Side-chain substitutions in a minibinder against a DUF4261 protein

A phenylalanine projects from a helix of the target, a DUF4261 domain-containing protein from Bradyrhizobium, close to an exposed strand edge. A 66-residue minibinder was modelled across both features. Every structure and binding change described here is a computational prediction rather than an observation.

Target sequence: MSGQSFAPFPDYPFTLWVDILPFRSEAKIGAVTMGLSAFAGREIEFETGKLPPSVMIDKVTGLAAYLVEHGAVVKDGDTFGGDEHERFTARYRASERFAGLPVLFCADAAS

Starting binder sequence: MIRRERPKKARIVDGEDYELIGVAVTQNGVPIAEVEILPDSIVVDDPDDIEFEGFRLTLIYRRKPR

Predicted complex (target, then binder):
Amino acid sequence: MSGQSFAPFPDYPFTLWVDILPFRSEAKIGAVTMGLSAFAGREIEFETGKLPPSVMIDKVTGLAAYLVEHGAVVKDGDTFGGDEHERFTARYRASERFAGLPVLFCADAAS
Amino acid sequence: MIRRERPKKARIVDGEDYELIGVAVTQNGVPIAEVEILPDSIVVDDPDDIEFEGFRLTLIYRRKPR
């Protein structure tokens, strides 16, 4: 029960943000999340040598939103993806790029 | 196989429910794309030609009233 649906200032402290930040890495592109750990225990770090930038960002955004809803349901060693052409592996690791940040490291599945 | 659909609602680890209320796409803090949040999807302009440095997509969640 709430006596107020929204107080003038509590909305600001009630919001949590998950940022998706792309990066380039040699012949690949990637993205990392910031803020997802509050929901799912790890950030996503995603790398791909196959996907164009817009598709990569869409995949990372969708995975982030999924993990916000369900928590840490993607485990070390899992595979995920839509069809045979867009499949990814997930591994738990301390990120080399991000100073040991605990991540769910996602990459193109071997093909 | 993990589903990758975008949910309308979210729950955080401490048991509070959050819902997605906003998505922003910015370049160095400046909005650069239209974003539409629908009941079961998020529509974002294609960022393929955008410089990665300074690019940010932000999902904004609000705690639902209890």

In the starting model, the binder's seventh strand paired with that edge through backbone hydrogen bonds, while binder Val13, Tyr18 and Tyr61 gathered around the phenylalanine, target Phe39. Each trial was built on, and compared with, the best design so far, called the incumbent.

Trial 1 made the substitution R56W in the pairing strand, where the arginine lay against target Asp19 and Leu21. Predicted affinity fell sharply. The tryptophan hydrogen-bonded to Asp19 but left Leu21, and the binder shifted. A flexible, positive side chain probably suits this acidic spot better than a bulky ring.

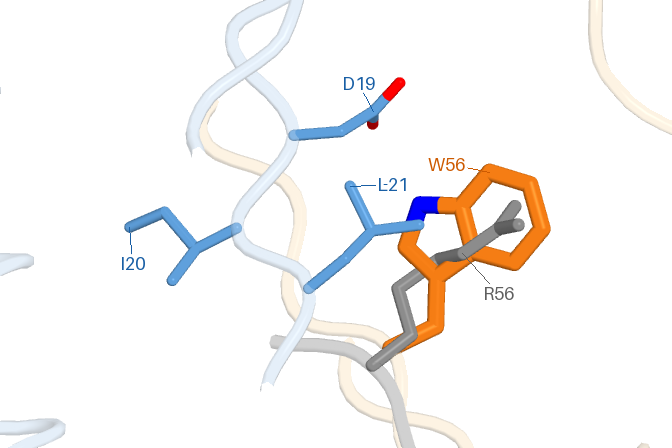
R56W beside target Asp19 and Leu21, with the old side chain gray, the new one orange and target residues blue. The close-ups each come from a single predicted structure, whose polar contacts are dashed; some don't hold up in repeat predictions, and the text doesn't count them.

Trial 2 tested I12T in the second strand, at an isoleucine with no consistent target contact. Predicted affinity rose, and the variant became the incumbent. The threonine met target Ala38 and Phe39, and the binder resettled so that its Ile2 and Arg4 reached target Asp58, the arginine through a salt bridge. The smaller side chain may have allowed a better overall fit.

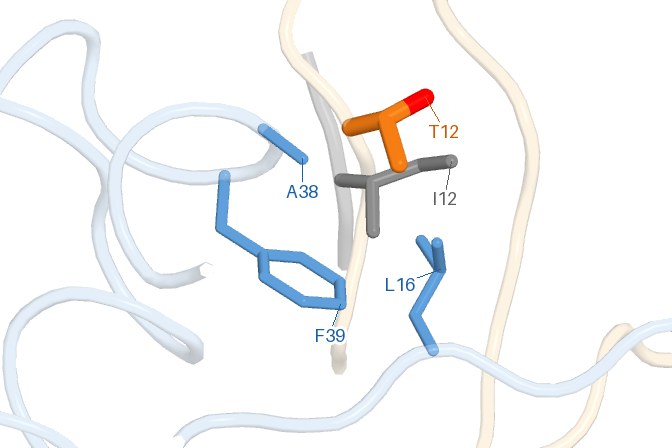
I12T near target Leu16, Ala38 and Phe39.

Trial 3 combined R4K, T12I and V13R. Binder Arg4 had engaged target Asp58 and Thr61, while binder Thr12 and Val13 covered target Ala38 and Phe39. The combination lowered predicted affinity. In a shifted pose all those contacts were gone, and the new arginine only grazed target Glu69. Undoing the earlier threonine substitution probably contributed, though the three effects cannot be separated.

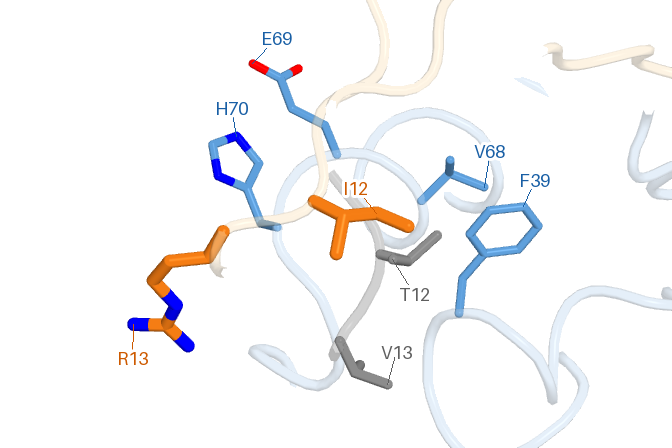
V13R and T12I near target Phe39, Val68 and Glu69, with the old binder laid onto the new pose.

In trial 4, F52M replaced a loop phenylalanine nestled among target Pro22, Phe23, Arg24, Ile29 and Pro53. Predicted affinity held steady, and the incumbent stayed. Methionine reached all of these except Phe23, suggesting that the patch needs a nonpolar group but not necessarily a ring.

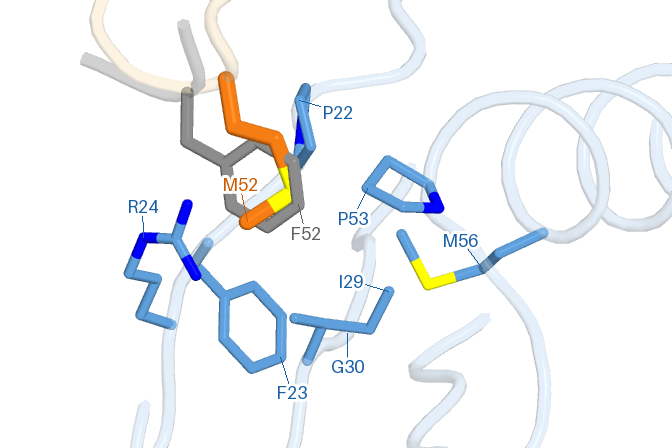
F52M among target Pro22, Phe23, Arg24, Ile29 and Pro53.

Trial 5 introduced R11L in the second strand, where the arginine brushed target Phe39 and Val68. A large fall in predicted affinity followed. Leucine rested on Val68, but the binder moved, and its Ile2 and Arg4 lost contacts with the target helix carrying Asp58 and Thr61. The cost may therefore have arisen away from the substitution itself.

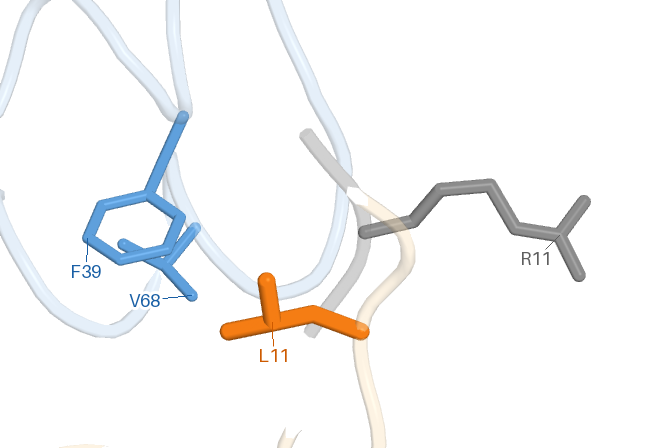
R11L beside target Phe39 and Val68.

Trial 6 made D46Y in the sixth strand, whose aspartate had no stable partner on the target. This raised predicted affinity, and the tyrosine was carried forward. It only skimmed target Ser54 and Ile57, while binder Tyr18 gained a hydrogen bond to the backbone of target Pro13 and binder Leu59 reached target Thr61. Such light local contact does not readily explain the gain.

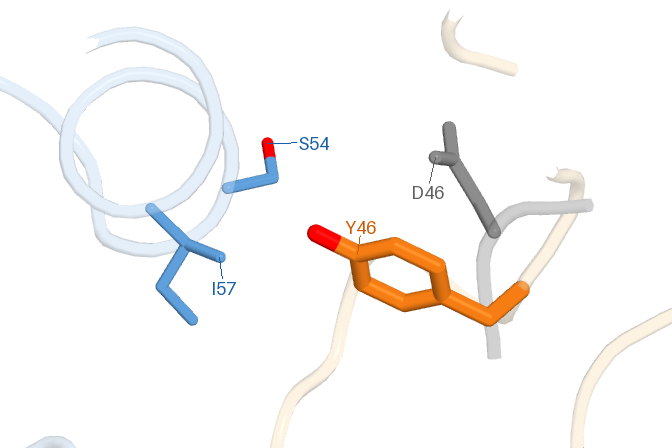
D46Y near target Ser54 and Ile57.

Trial 7 placed R63V at the end of the pairing strand, where the arginine touched target Phe14 and shared a backbone hydrogen bond with it. Predicted affinity was essentially unchanged, so arginine remained. Valine preserved both interactions, which suggests that the backbone matters more here than the charge.

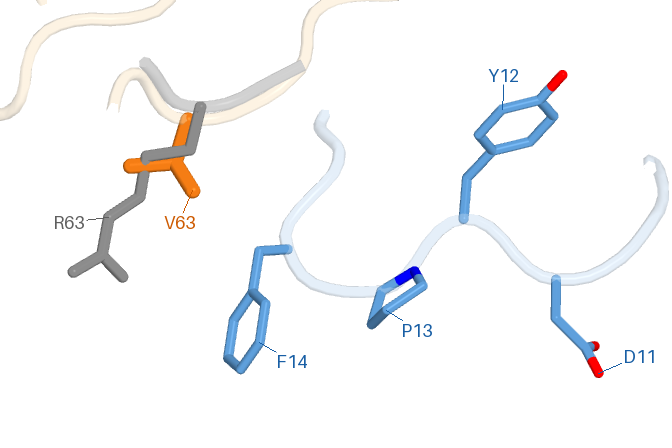
R63V near target Tyr12, Pro13 and Phe14.

In trial 8, I50P altered a loop residue lying on target Pro53, Ser54 and Ile57. With predicted affinity about level, the incumbent stood. Proline made only faint contacts, but binder Tyr46 settled against Ile57 and hydrogen-bonded to the Ser54 backbone, perhaps making up the difference.

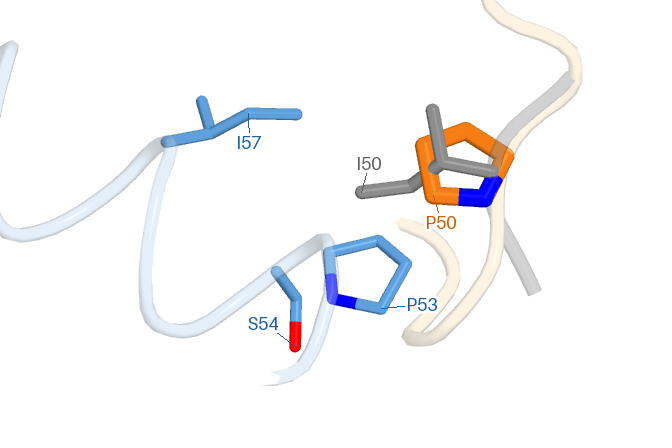
I50P beside target Pro53, Ser54 and Ile57.

Trial 9 tested Y18Q in the third strand. The tyrosine had spanned target Leu16 and Phe39 and bonded to the backbone of target Pro13. Predicted affinity fell. Glutamine kept only the Phe39 contact, and binder Arg63 came away from target Phe14. The ring probably covers this nonpolar surface better and helps hold the end of the strand pairing in place.

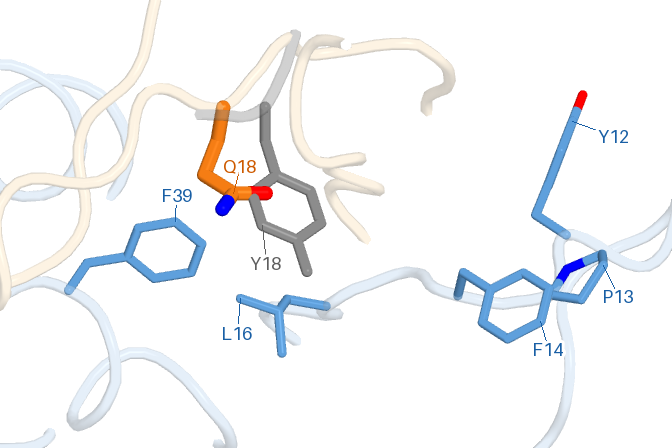
Y18Q among target Pro13, Phe14, Leu16 and Phe39.

Trial 10 brought together K9H, A10V and T58W. Binder Lys9 and Ala10 had made glancing contacts around target Val68, while binder Thr58 lay against target Trp17 and hydrogen-bonded to target Asp19. Predicted affinity dropped steeply. The variant could not be placed reliably on the target, leaving no new contacts to interpret. Crowding between the two tryptophans is one untested possibility.

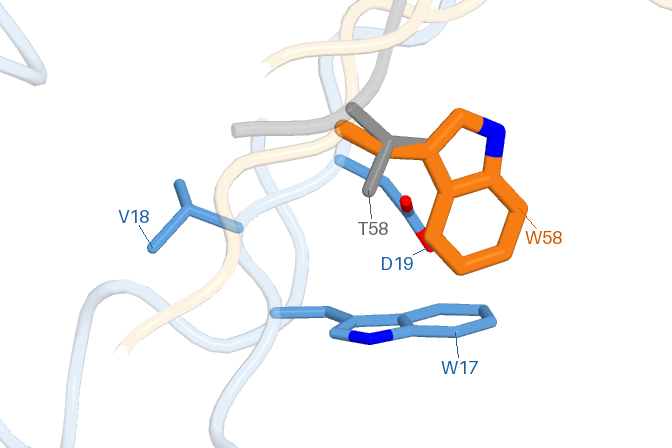
T58W near target Trp17, Val18 and Asp19, with the variant laid onto the earlier design's pose.

Trial 11 combined T12R, D48A and L59F. The threonine had touched target Ala38 and Phe39, the loop aspartate grazed target Ser54, and the leucine sat among target Val18, Ile20, Thr61 and Ala65. The result was a fall in predicted affinity. Arginine traded Phe39 for target Tyr12, alanine still grazed Ser54, and phenylalanine lost the packing against Val18 and Ala65. Either of the enlarged side chains could have been responsible.

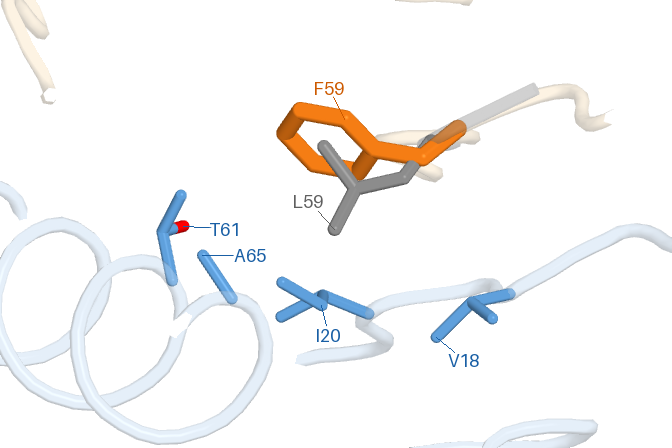
L59F among target Val18, Ile20, Thr61 and Ala65.

Trial 12 made L59T alone, changing that same leucine between the target's strand and helix. Predicted affinity fell a long way. Threonine kept the backbone pairing and added a hydrogen bond to the backbone of target Val18, but lost all the leucine's packing. A short polar group apparently could not replace nonpolar bulk in this groove.

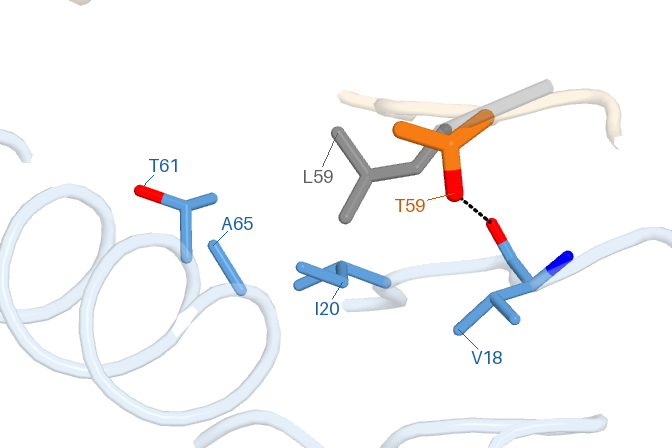
L59T among target Val18, Ile20, Thr61 and Ala65.

Trial 13 joined R6I, F52L and L57K. Binder Arg6 had no lasting contact, binder Phe52 occupied the patch around target Pro22, and binder Leu57 paired with and leaned on target Ile20. Predicted affinity rose, and all three entered the incumbent. Isoleucine reached target Thr61, and leucine retained most of the patch. Lysine kept the Ile20 contacts and hydrogen-bonded to Thr61, as its long carbon chain and polar tip allow. The added contacts on the target helix may explain the rise, but no single substitution can take the credit.

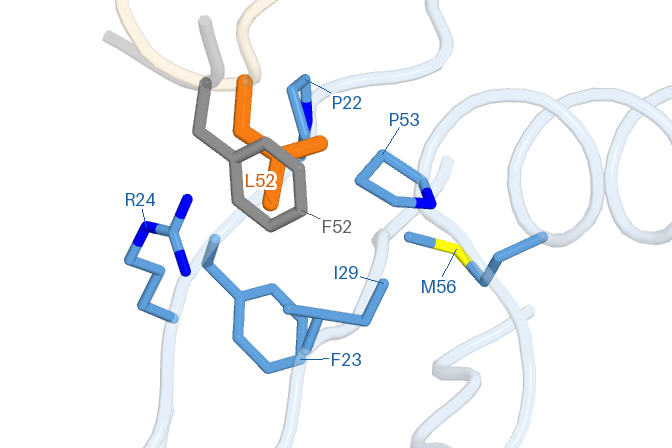
F52L among target Pro22, Phe23, Arg24, Ile29 and Pro53.

Trial 14 tested L59Y, at a leucine whose only consistent contact was now its backbone bond to target Val18. There was a steep fall in predicted affinity. Tyrosine hydrogen-bonded to target Thr61, but binder Ile6 lost that residue and binder Arg4 no longer packed against target Asp58. Taken with the threonine and phenylalanine variants, this suggests a space suited to a medium-sized aliphatic side chain.

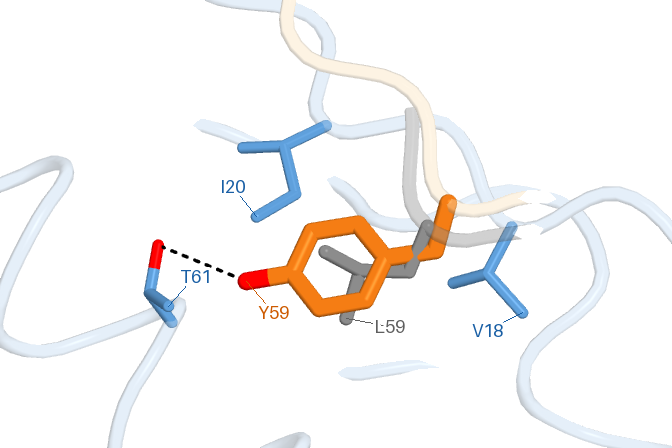
L59Y beside target Val18, Ile20 and Thr61.

In trial 15, V13Y changed a loop valine that touched target Ala38, Phe39 and Ala40 and shared a backbone bond with Ala38. Predicted affinity hardly moved, and valine stayed. Tyrosine kept the bond while its packing slid toward target Gly41, so this position seems to have room to spare.

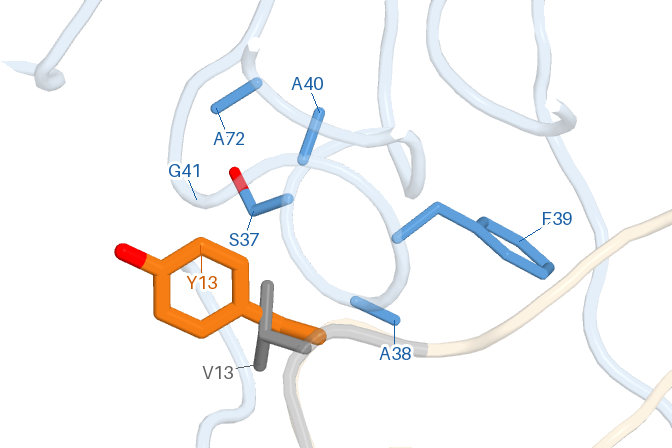
V13Y beside target Ala38, Phe39, Ala40 and Gly41.

Trial 16 combined R4K, K57L and Y61L. The arginine had engaged target Asp58, Thr61 and Gly62, the lysine target Ile20 and Thr61, and the tyrosine target Val18, Phe39 and Val68. Predicted affinity stayed about the same, and the incumbent was retained. Binder Lys4 preserved the salt bridge, binder Leu57 kept the packing without the Thr61 hydrogen bond, and the side chain of binder Leu61 reached only Phe39. New packing by binder Ala10, Ile50 and Leu59 may have offset the losses.

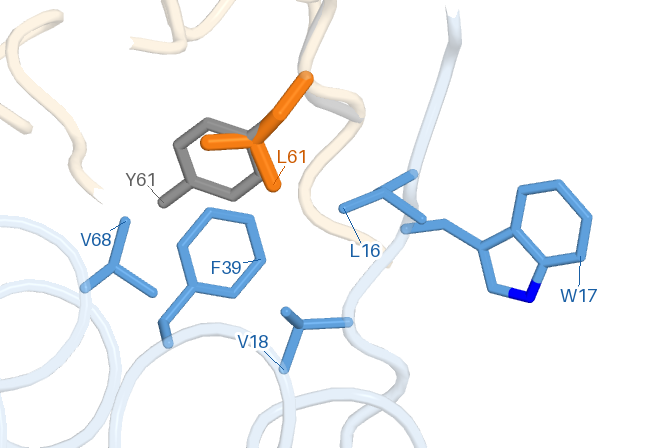
Y61L among target Leu16, Val18, Phe39 and Val68.

Trial 17 made R4L, L59Y and Y61L, changing the same arginine and tyrosine along with the leucine paired to target Val18. Predicted affinity fell heavily. Binder Leu4 touched target Thr61 but could form no salt bridge, binder Tyr59 lay against target Thr61 and Ala65, and binder Leu61 again packed only against target Phe39. L59Y alone had caused a large fall, making it the likeliest cause, though the lost charge may have added to it.

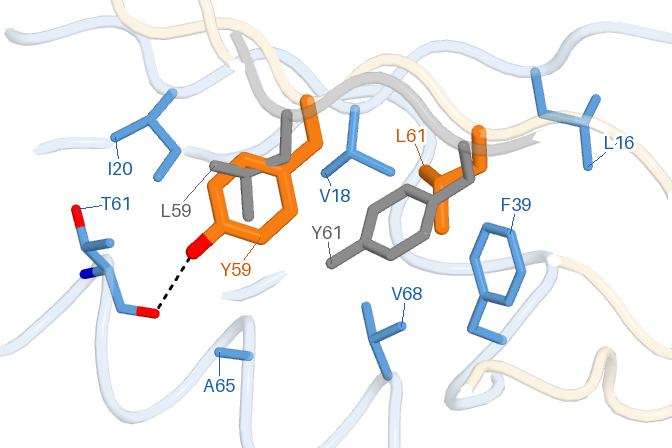
Y61L and L59Y among target Val18, Phe39, Thr61, Ala65 and Val68.

The best design overall came from trial 13. It carried R6I, I12T, D46Y, F52L and L57K, with a confidently modelled interface and a predicted affinity far above that of the start.

Final binder sequence: MIRREIPKKARTVDGEDYELIGVAVTQNGVPIAEVEILPDSIVVDYPDDIELEGFRKTLIYRRKPR

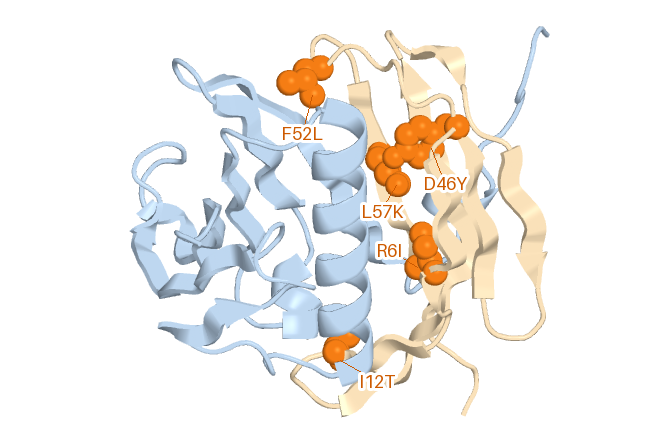
The whole final complex, with the target pale blue, the binder pale orange and the side chains that differ from the start as orange spheres.

Against this target, the predictions favor a binder strand paired along target Phe14 to Ile20. On that strand they prefer leucine at position 59, with arginine at 56 and perhaps a small polar residue at 58 facing target Asp19. Around target Phe39, they favor tyrosine over glutamine at binder position 18 and threonine over isoleucine at 12. A positive residue at binder position 4 appears to suit target Asp58, and binder Arg11 and Tyr46 are preferred despite their sparse contacts.

Binder positions 13, 50, 52 and 63 accepted the nonpolar alternatives tried, and 57 and 61 tolerated leucine in one combination. The changes to avoid, on these predictions, are a short polar or aromatic residue at binder position 59, tryptophan at 56 and possibly 58, and leucine at 11. Several such variants gained a hydrogen bond and still lost predicted affinity, so a new contact should be weighed against the packing and pose it disturbs.